The J domain of the uncharacterized Schizosaccharomyces pombe protein C63.03 posed a problem of mixed chemistry. Its helices presented leucine and phenylalanine next to arginine, lysine and a polar loop, so a binder had to cover an oily surface while leaving the nearby charges with partners or with access to water.

Target sequence: ELYLALGLPKDATSDQIKESYYRLSRLFHPDRHTADQKAAAEEKFQIIQHAYEVLSDPSKKEIYDNFG

Starting nanobody: QVQLVESGGGSVQAGGSLRLSCAASGNTSSIESMGWFRQAPGKEREGVAALIVIVGWTYYADSVKGRFTVSLDNAKNTVYLQMNSLKPEDTALYYCAADEGDNIGEFIQGLTGDYWGQGTQVTVSA

Folding the sequences together gives this model.
Amino acid sequence: ELYLALGLPKDATSDQIKESYYRLSRLFHPDRHTADQKAAAEEKFQIIQHAYEVLSDPSKKEIYDNFG
Amino acid sequence: QVQLVESGGGSVQAGGSLRLSCAASGNTSSIESMGWFRQAPGKEREGVAALIVIVGWTYYADSVKGRFTVSLDNAKNTVYLQMNSLKPEDTALYYCAADEGDNIGEFIQGLTGDYWGQGTQVTVSA
Repeated sequence: ELYLALGLPKDATSDQIKESYYRLSRLFHPDRHTADQKAAAEEKFQIIQHAYEVLSDPSKKEIYDNFG
Repeated sequence: QVQLVESGGGSVQAGGSLRLSCAASGNTSSIESMGWFRQAPGKEREGVAALIVIVGWTYYADSVKGRFTVSLDNAKNTVYLQMNSLKPEDTALYYCAADEGDNIGEFIQGLTGDYWGQGTQVTVSA
């Protein structure tokens, strides 16, 4: 689920997680969307940010990978 | 360095369906967004549907929401447009486009777009 939010397989490396996060953060920044889609883009942006917060922290990532 | 080839256009009666395909070839790894545009005679080209390739996030013009679906087959580098409940006002030349930029809003508005197909005609009879 969090890996899908970053467009990654479950065996992604920490470098791949970081690279995907930066790429997706630019793509879903609200200013890169039309006015009628800014709110949806902001929601997606928050999902991406949460996925990175968990997957970039070794302790949180271990908990997630084992328990979801 | 990217070629886009559309197919699937044709003539149908109102209420019918068509599925357009756009096969991408060449150096496709830098493409961030792909989408469909259309231009009716005497009108400006307008964005119809687009997606961000890496995660499949989609955009639809209000006039096609609920009727058209854009999708991507990554294995074949092919984007599709499923067009259901077609109306005469959907008659247009449909173009596939791809963009290396990171601003899908500008892309769907036609302000960016790095590669374009030759277009495929869709004609919807009343």

All structures and binding effects described here came from evaluating computer models of the complex, and none was measured. Residues are numbered sequentially along each chain, without an antibody numbering scheme. Every substitution was made in the working design, meaning the best nanobody so far, which at first was the starting sequence.

## Position 55 in CDR2

V55Y was predicted to bind worse than the starting design. The binder's valine had rested against L24 and F28, hydrophobic residues on a target helix. The variant could not be placed reliably on the target, so its new contacts were unknown. Tyrosine's long ring and polar hydroxyl may have been hard to accommodate where a compact aliphatic group had sat.

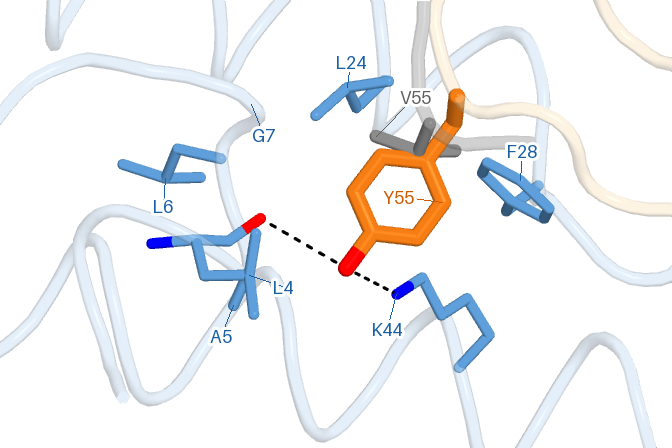
V55Y is shown near target L24, F28 and K44, with the old side chain gray, the new one orange and target residues blue. In every panel, a dashed line is a polar contact in that particular model; the discussion ignores those that don't recur across predictions.

## Positions 32, 54, 59 and 103

Together, E32S, I54V, Y59R and N103L were disfavored by the calculation. In CDR1, E32 had formed a salt bridge with target R23 and touched L27, while binder I54, Y59 and N103 had met target R23, Q37 and R32, respectively. No dependable binding geometry emerged. Removing an acid and adding an arginine plausibly suited this basic surface poorly, although no single substitution could be blamed.

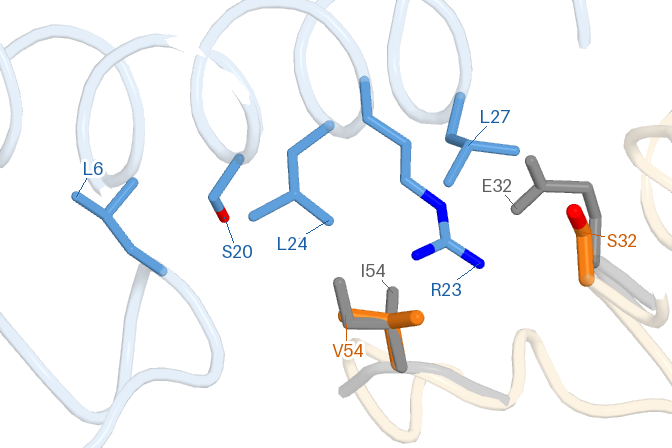
I54V and E32S are overlaid on the earlier design's pose beside target R23, L24 and L27.

## Positions 52, 54, 103 and 105

The combination of I52M, I54K, N103R and G105S was computed to be unfavorable. I52 in CDR2 had covered target L27 and F28, and G105 in CDR3 had made a backbone-to-backbone hydrogen bond with target R32. The new arrangement was uncertain, but in the old one the added lysine and arginine would have stood beside target R23 and R32. Repulsion between like charges was therefore one possible cause.

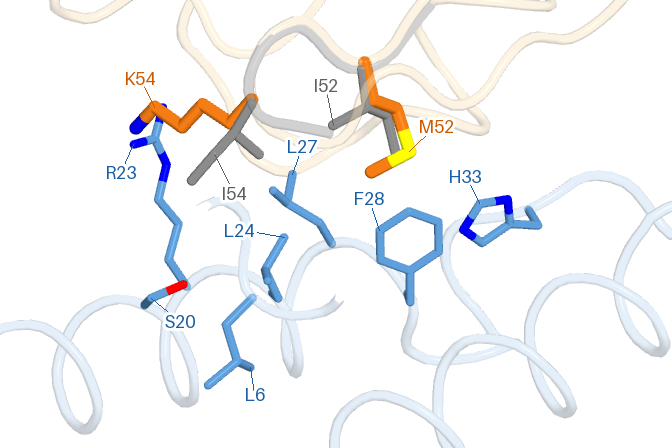
I54K and I52M are laid onto the earlier pose near target R23, L24, L27 and F28.

## Positions 52, 54, 59 and 105

A variant carrying I52F, I54Y, Y59M and G105R was predicted to bind worse. Rings replaced the isoleucines that had lain along target R23, L27 and F28, and a flexible methionine replaced the tyrosine against target Q37. The binder also traded the glycine bonded to target R32 for a bulky cation. Crowding or repulsion could have contributed, but the modelled complex was too uncertain to tell them apart.

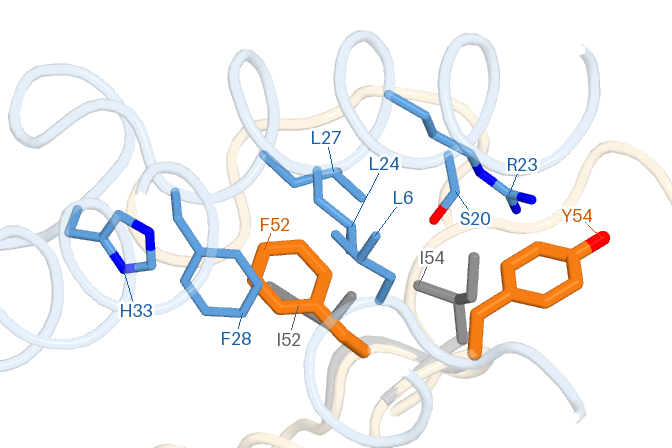
I54Y and I52F are superimposed on the earlier pose with target R23, L24, L27 and F28.

## Positions 52, 54, 102 and 105

I52L, I54S, D102R and G105N were computed to be unfavorable as a set. D102 in CDR3 had formed salt bridges with target R26 and R32 and lain against L27. Arginine reversed that charge, while serine at binder position 54 removed most of the carbon that had met target R23. The variant had no well-defined placement. Charge reversal was a natural suspect, though the accompanying substitutions could also have mattered.

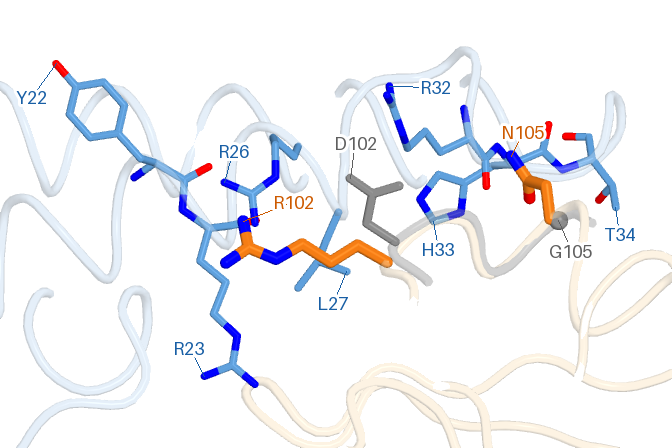
D102R and G105N are overlaid on the earlier pose near target R26, L27, R32 and H33.

## Asparagine at position 104

I104N was disfavored by the calculation. This CDR3 isoleucine had leaned on H33 in the target loop while its backbone hydrogen-bonded to that of target R32. Asparagine has the same backbone groups, so the loss of a nonpolar side chain seemed the likelier cause. The variant's own contacts could not be established.

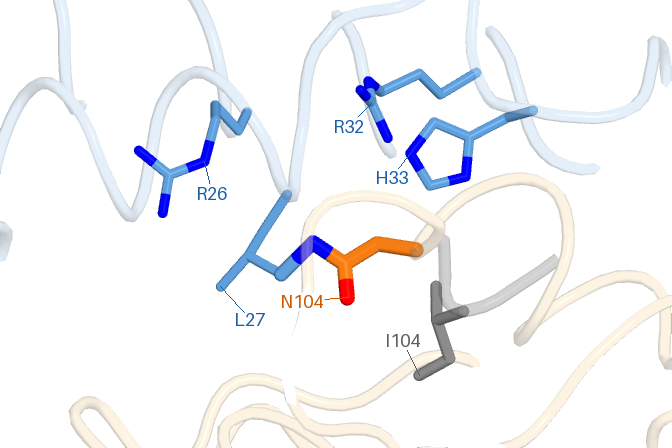
I104N is shown with target L27, R32 and H33.

## Threonine at position 57

With W57T, the nanobody was predicted to bind worse. The CDR2 tryptophan had reached target F28, H33 and K44, linking helical and loop parts of the site. Threonine is short and partly polar, and it probably could not fill that space. The models gave no trustworthy picture of what it touched instead.

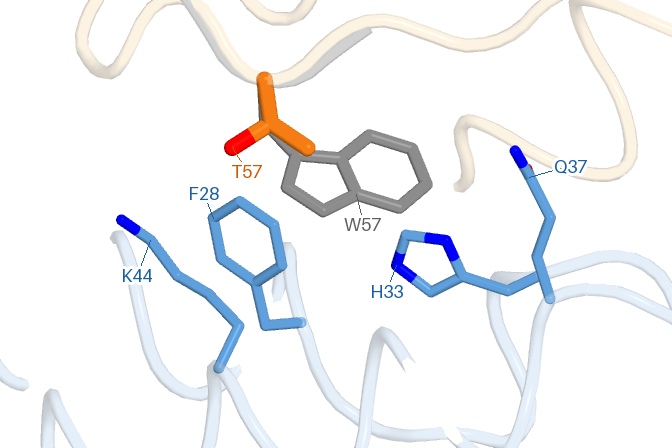
W57T is laid onto the earlier pose among target F28, H33, Q37 and K44.

## Position 103 in CDR3

N103G was computed to be unfavorable. The binder's asparagine had lain against target R32, and the glycine variant had no settled position on the target. Glycine removes the side chain and frees the backbone, so it may have both cost a contact and loosened the stretch of CDR3 that hydrogen-bonded to the target.

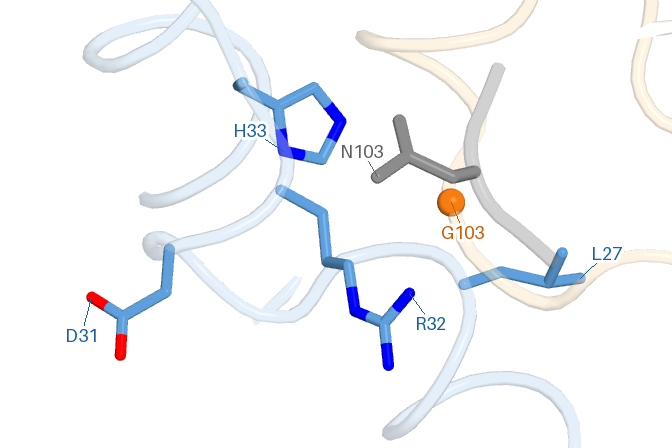
N103G is shown beside target D31, R32 and H33.

## Positions 32, 57, 102 and 103

E32Q, W57Q, D102Y and N103T were jointly disfavored by the calculation. They neutralized the acids that had paired with target R23, R26 and R32, removed the ring against target F28, and altered another neighbor of target R32. No replacement contacts could be assigned with confidence. Giving up charge pairing and hydrophobic coverage at once offered a reasonable explanation, without showing which mattered more.

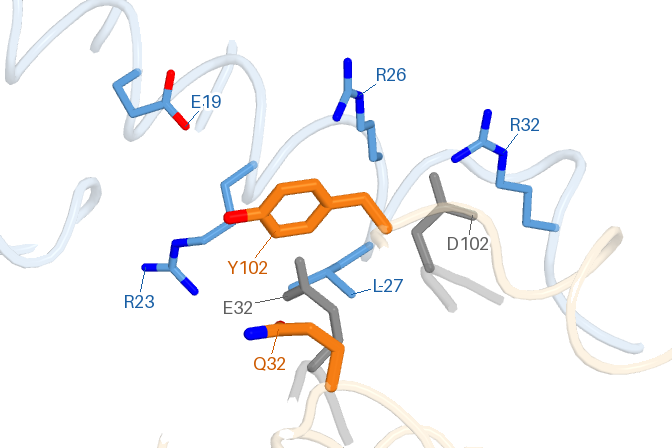
D102Y and E32Q are shown with target R23, R26, L27 and R32.

## Positions 31, 54, 102 and 108

The variant with I31L, I54M, D102I and I108V was predicted to bind worse. Binder I31 and I108 had only grazed target R23 and T34, respectively, whereas I54 had rested against R23. Those positions all stayed hydrophobic, leaving the loss of the D102 salt bridges as the sharpest chemical change. Its share of the outcome was unclear, as was the geometry of the new complex.

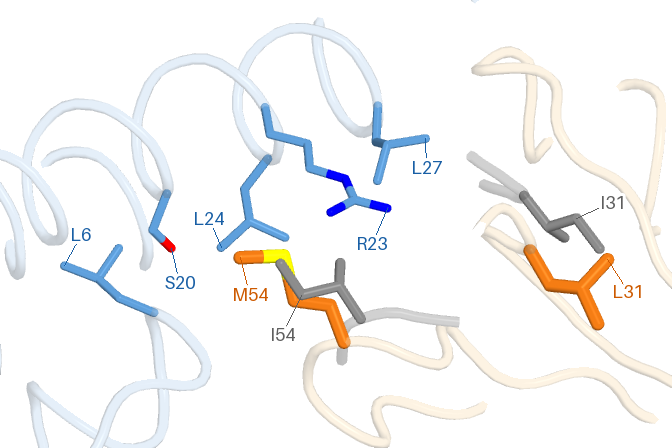
I54M and I31L are shown near target S20, R23, L24 and L27.

## Glutamate at position 104

I104E was computed to be unfavorable. An acid might have seemed a good match near target R32, but the binder's isoleucine had engaged that residue through the backbone and had packed against target H33. Like asparagine, glutamate left the binding mode unresolved. Both results were consistent with a preference for a nonpolar side chain here.

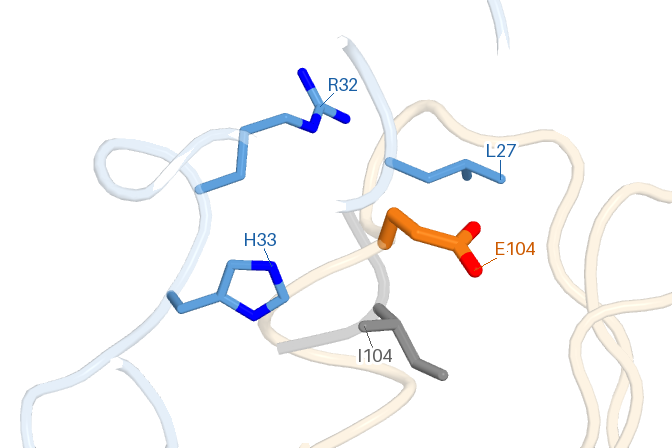
I104E is shown alongside target L27, R32 and H33.

## Position 59 in CDR2

The substitution Y59F was disfavored by the calculation. The binder's tyrosine had sat against target Q37, and phenylalanine kept the ring while dropping only the hydroxyl. Even so, the variant could not be positioned reliably. A polar role for the hydroxyl was possible, but the starting contact alone did not explain the result.

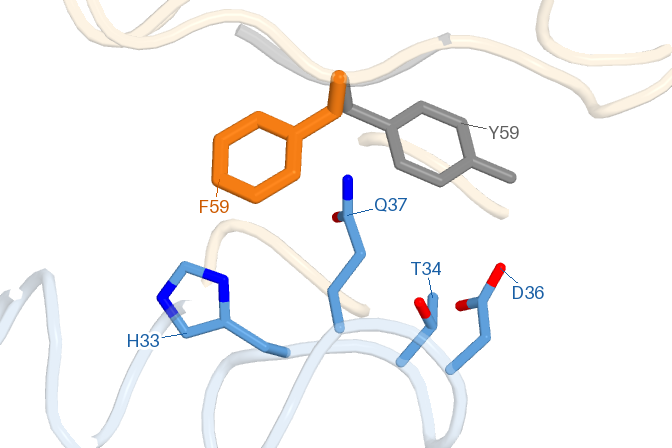
Y59F is superimposed on the earlier pose near target H33, T34, D36 and Q37.

## Position 102 in CDR3

On its own, D102I was predicted to bind worse. Isoleucine could in principle have touched target L27, as the aspartate had, but it could not form salt bridges with target R26 and R32. Although its actual contacts remained undetermined, this single substitution supported the inference that the negative charge mattered. That reading also fit the earlier combinations containing arginine, tyrosine or isoleucine here.

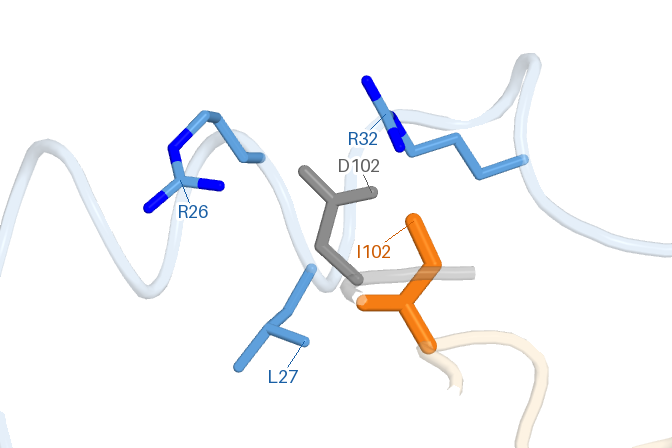
D102I is shown with target R26, L27 and R32.

## Phenylalanine at position 57

With W57F, the nanobody was predicted to bind far better, and this variant became the working design. Phenylalanine kept the tryptophan's contacts with target F28, H33 and K44 and also reached A40 and A41 on a target helix. Nearby, binder Y59 gained a contact with target T34.

Alanines leave room for a partner to approach a helix closely, and the smaller, wholly nonpolar ring may have settled into that space more snugly than the indole. Taken with the threonine result, this suggested that the site suited a compact aromatic ring and that shrinking the side chain was not enough by itself.

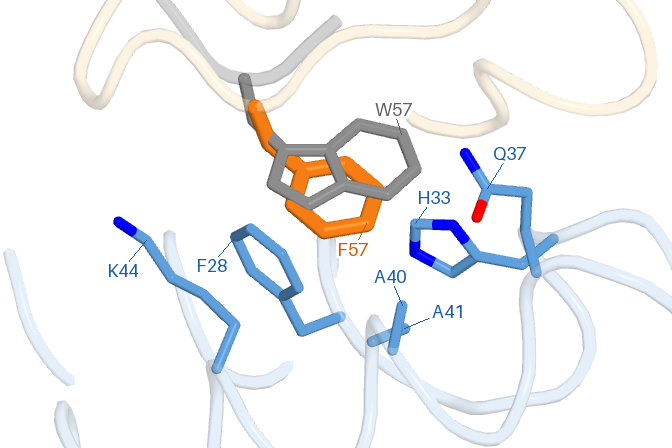
W57F is shown among target F28, H33, A40, A41 and K44.

## Positions 54, 57, 59 and 105

I54V, F57P, Y59G and G105S were computed to be strongly unfavorable relative to the working design, which therefore kept F57. Proline removed the aromatic ring between target F28 and the helical alanines and would have constrained the CDR2 backbone. Glycine removed a tyrosine that, in the working design, hydrogen-bonded to target H33 and lay against H33, T34 and Q37.

No credible bound arrangement was obtained. Losing both aromatic side chains was a plausible cause, although the substitutions facing target R23 and R32 could have added to it.

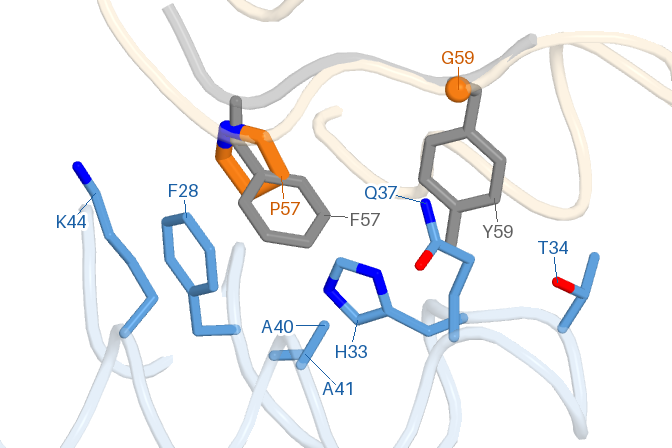
F57P and Y59G are overlaid on the earlier pose with target F28, H33, T34, Q37 and K44.

## Positions 54, 56, 108 and 109

I54L, G56V, I108F and Q109R were strongly favored by the calculation, and all joined W57F in the working design. In CDR2, L54 kept the contact with target R23 and extended to G7 and L24, perhaps because leucine branches farther from the backbone than isoleucine. Binder G56 had made no consistent contact, whereas V56 formed a hydrogen bond from its backbone to target K44.

In CDR3, I108 had only brushed target T34, and F108 had no persistent partner on the target. R109 rested on target T34, as the glutamine had. Elsewhere, binder D102 gained packing against target R26, binder Y59 lost its packing against target H33, and framework D62 no longer sat close to the like-charged target D36. Broader CDR2 contact and reduced repulsion could both have helped, but no substitution was tested alone.

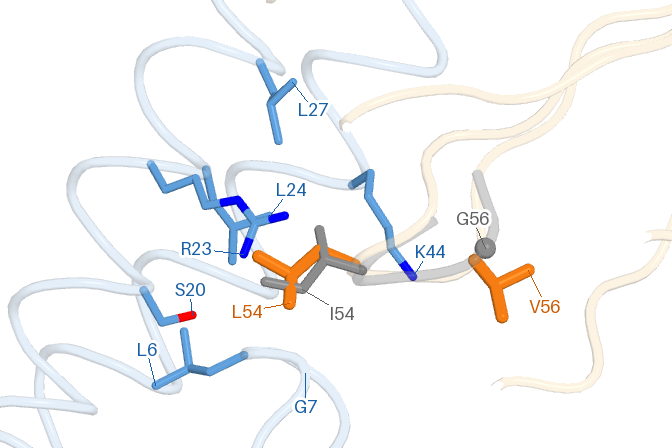
I54L and G56V are shown near target G7, R23, L24 and K44.

## The resulting design

The best design overall carried I54L, G56V, W57F, I108F and Q109R. It was predicted to bind far better than the starting nanobody, and its interface was modelled with confidence.

Final sequence: QVQLVESGGGSVQAGGSLRLSCAASGNTSSIESMGWFRQAPGKEREGVAALIVLVVFTYYADSVKGRFTVSLDNAKNTVYLQMNSLKPEDTALYYCAADEGDNIGEFFRGLTGDYWGQGTQVTVSA

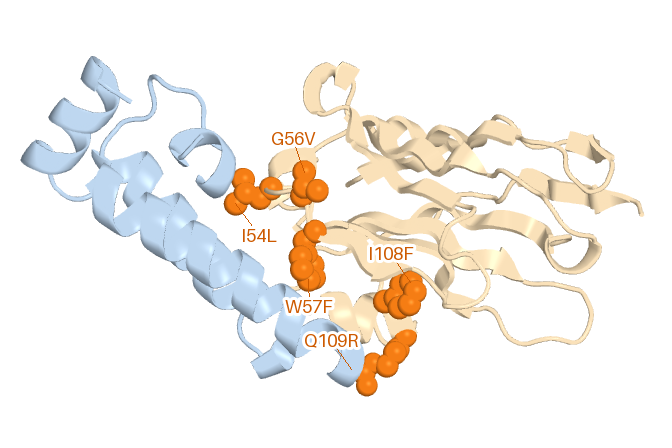
The whole final complex is shown with the target pale blue, the binder pale orange and the side chains that differ from the start as orange spheres.

## What the predictions favored

The predictions favored a hydrophobic CDR2 over target L24, L27 and F28. The clearest preference was for phenylalanine at binder position 57, where it also reached target A40 and A41. Aliphatic I52, L54 and V55 completed the binder's patch, with leucine supported only as part of a combination. At the polar edge, binder Y59 hydrogen-bonded to target H33 and the backbone of T34, while the backbones of binder V56 and T58 bonded to target K44 and Q37, respectively.

Around that patch, the favored design kept acids opposite arginines: binder E32 paired with target R23, and binder D102 paired with target R32 while packing against R26. Of these acids, only D102 was tested alone. CDR3 also retained N103 against target R32, the G105 backbone bond to that residue, and a nonpolar side chain at position 104.

The calculations argued against removing the acid at binder position 102, the ring at 57 or the hydroxyl at 59, and against tyrosine at 55, glycine at 103 or polar side chains at 104. Combinations that put positive charges beside the target's arginines were also disfavored, although an arginine at binder position 109, next to the neutral target T34, was compatible with the best prediction.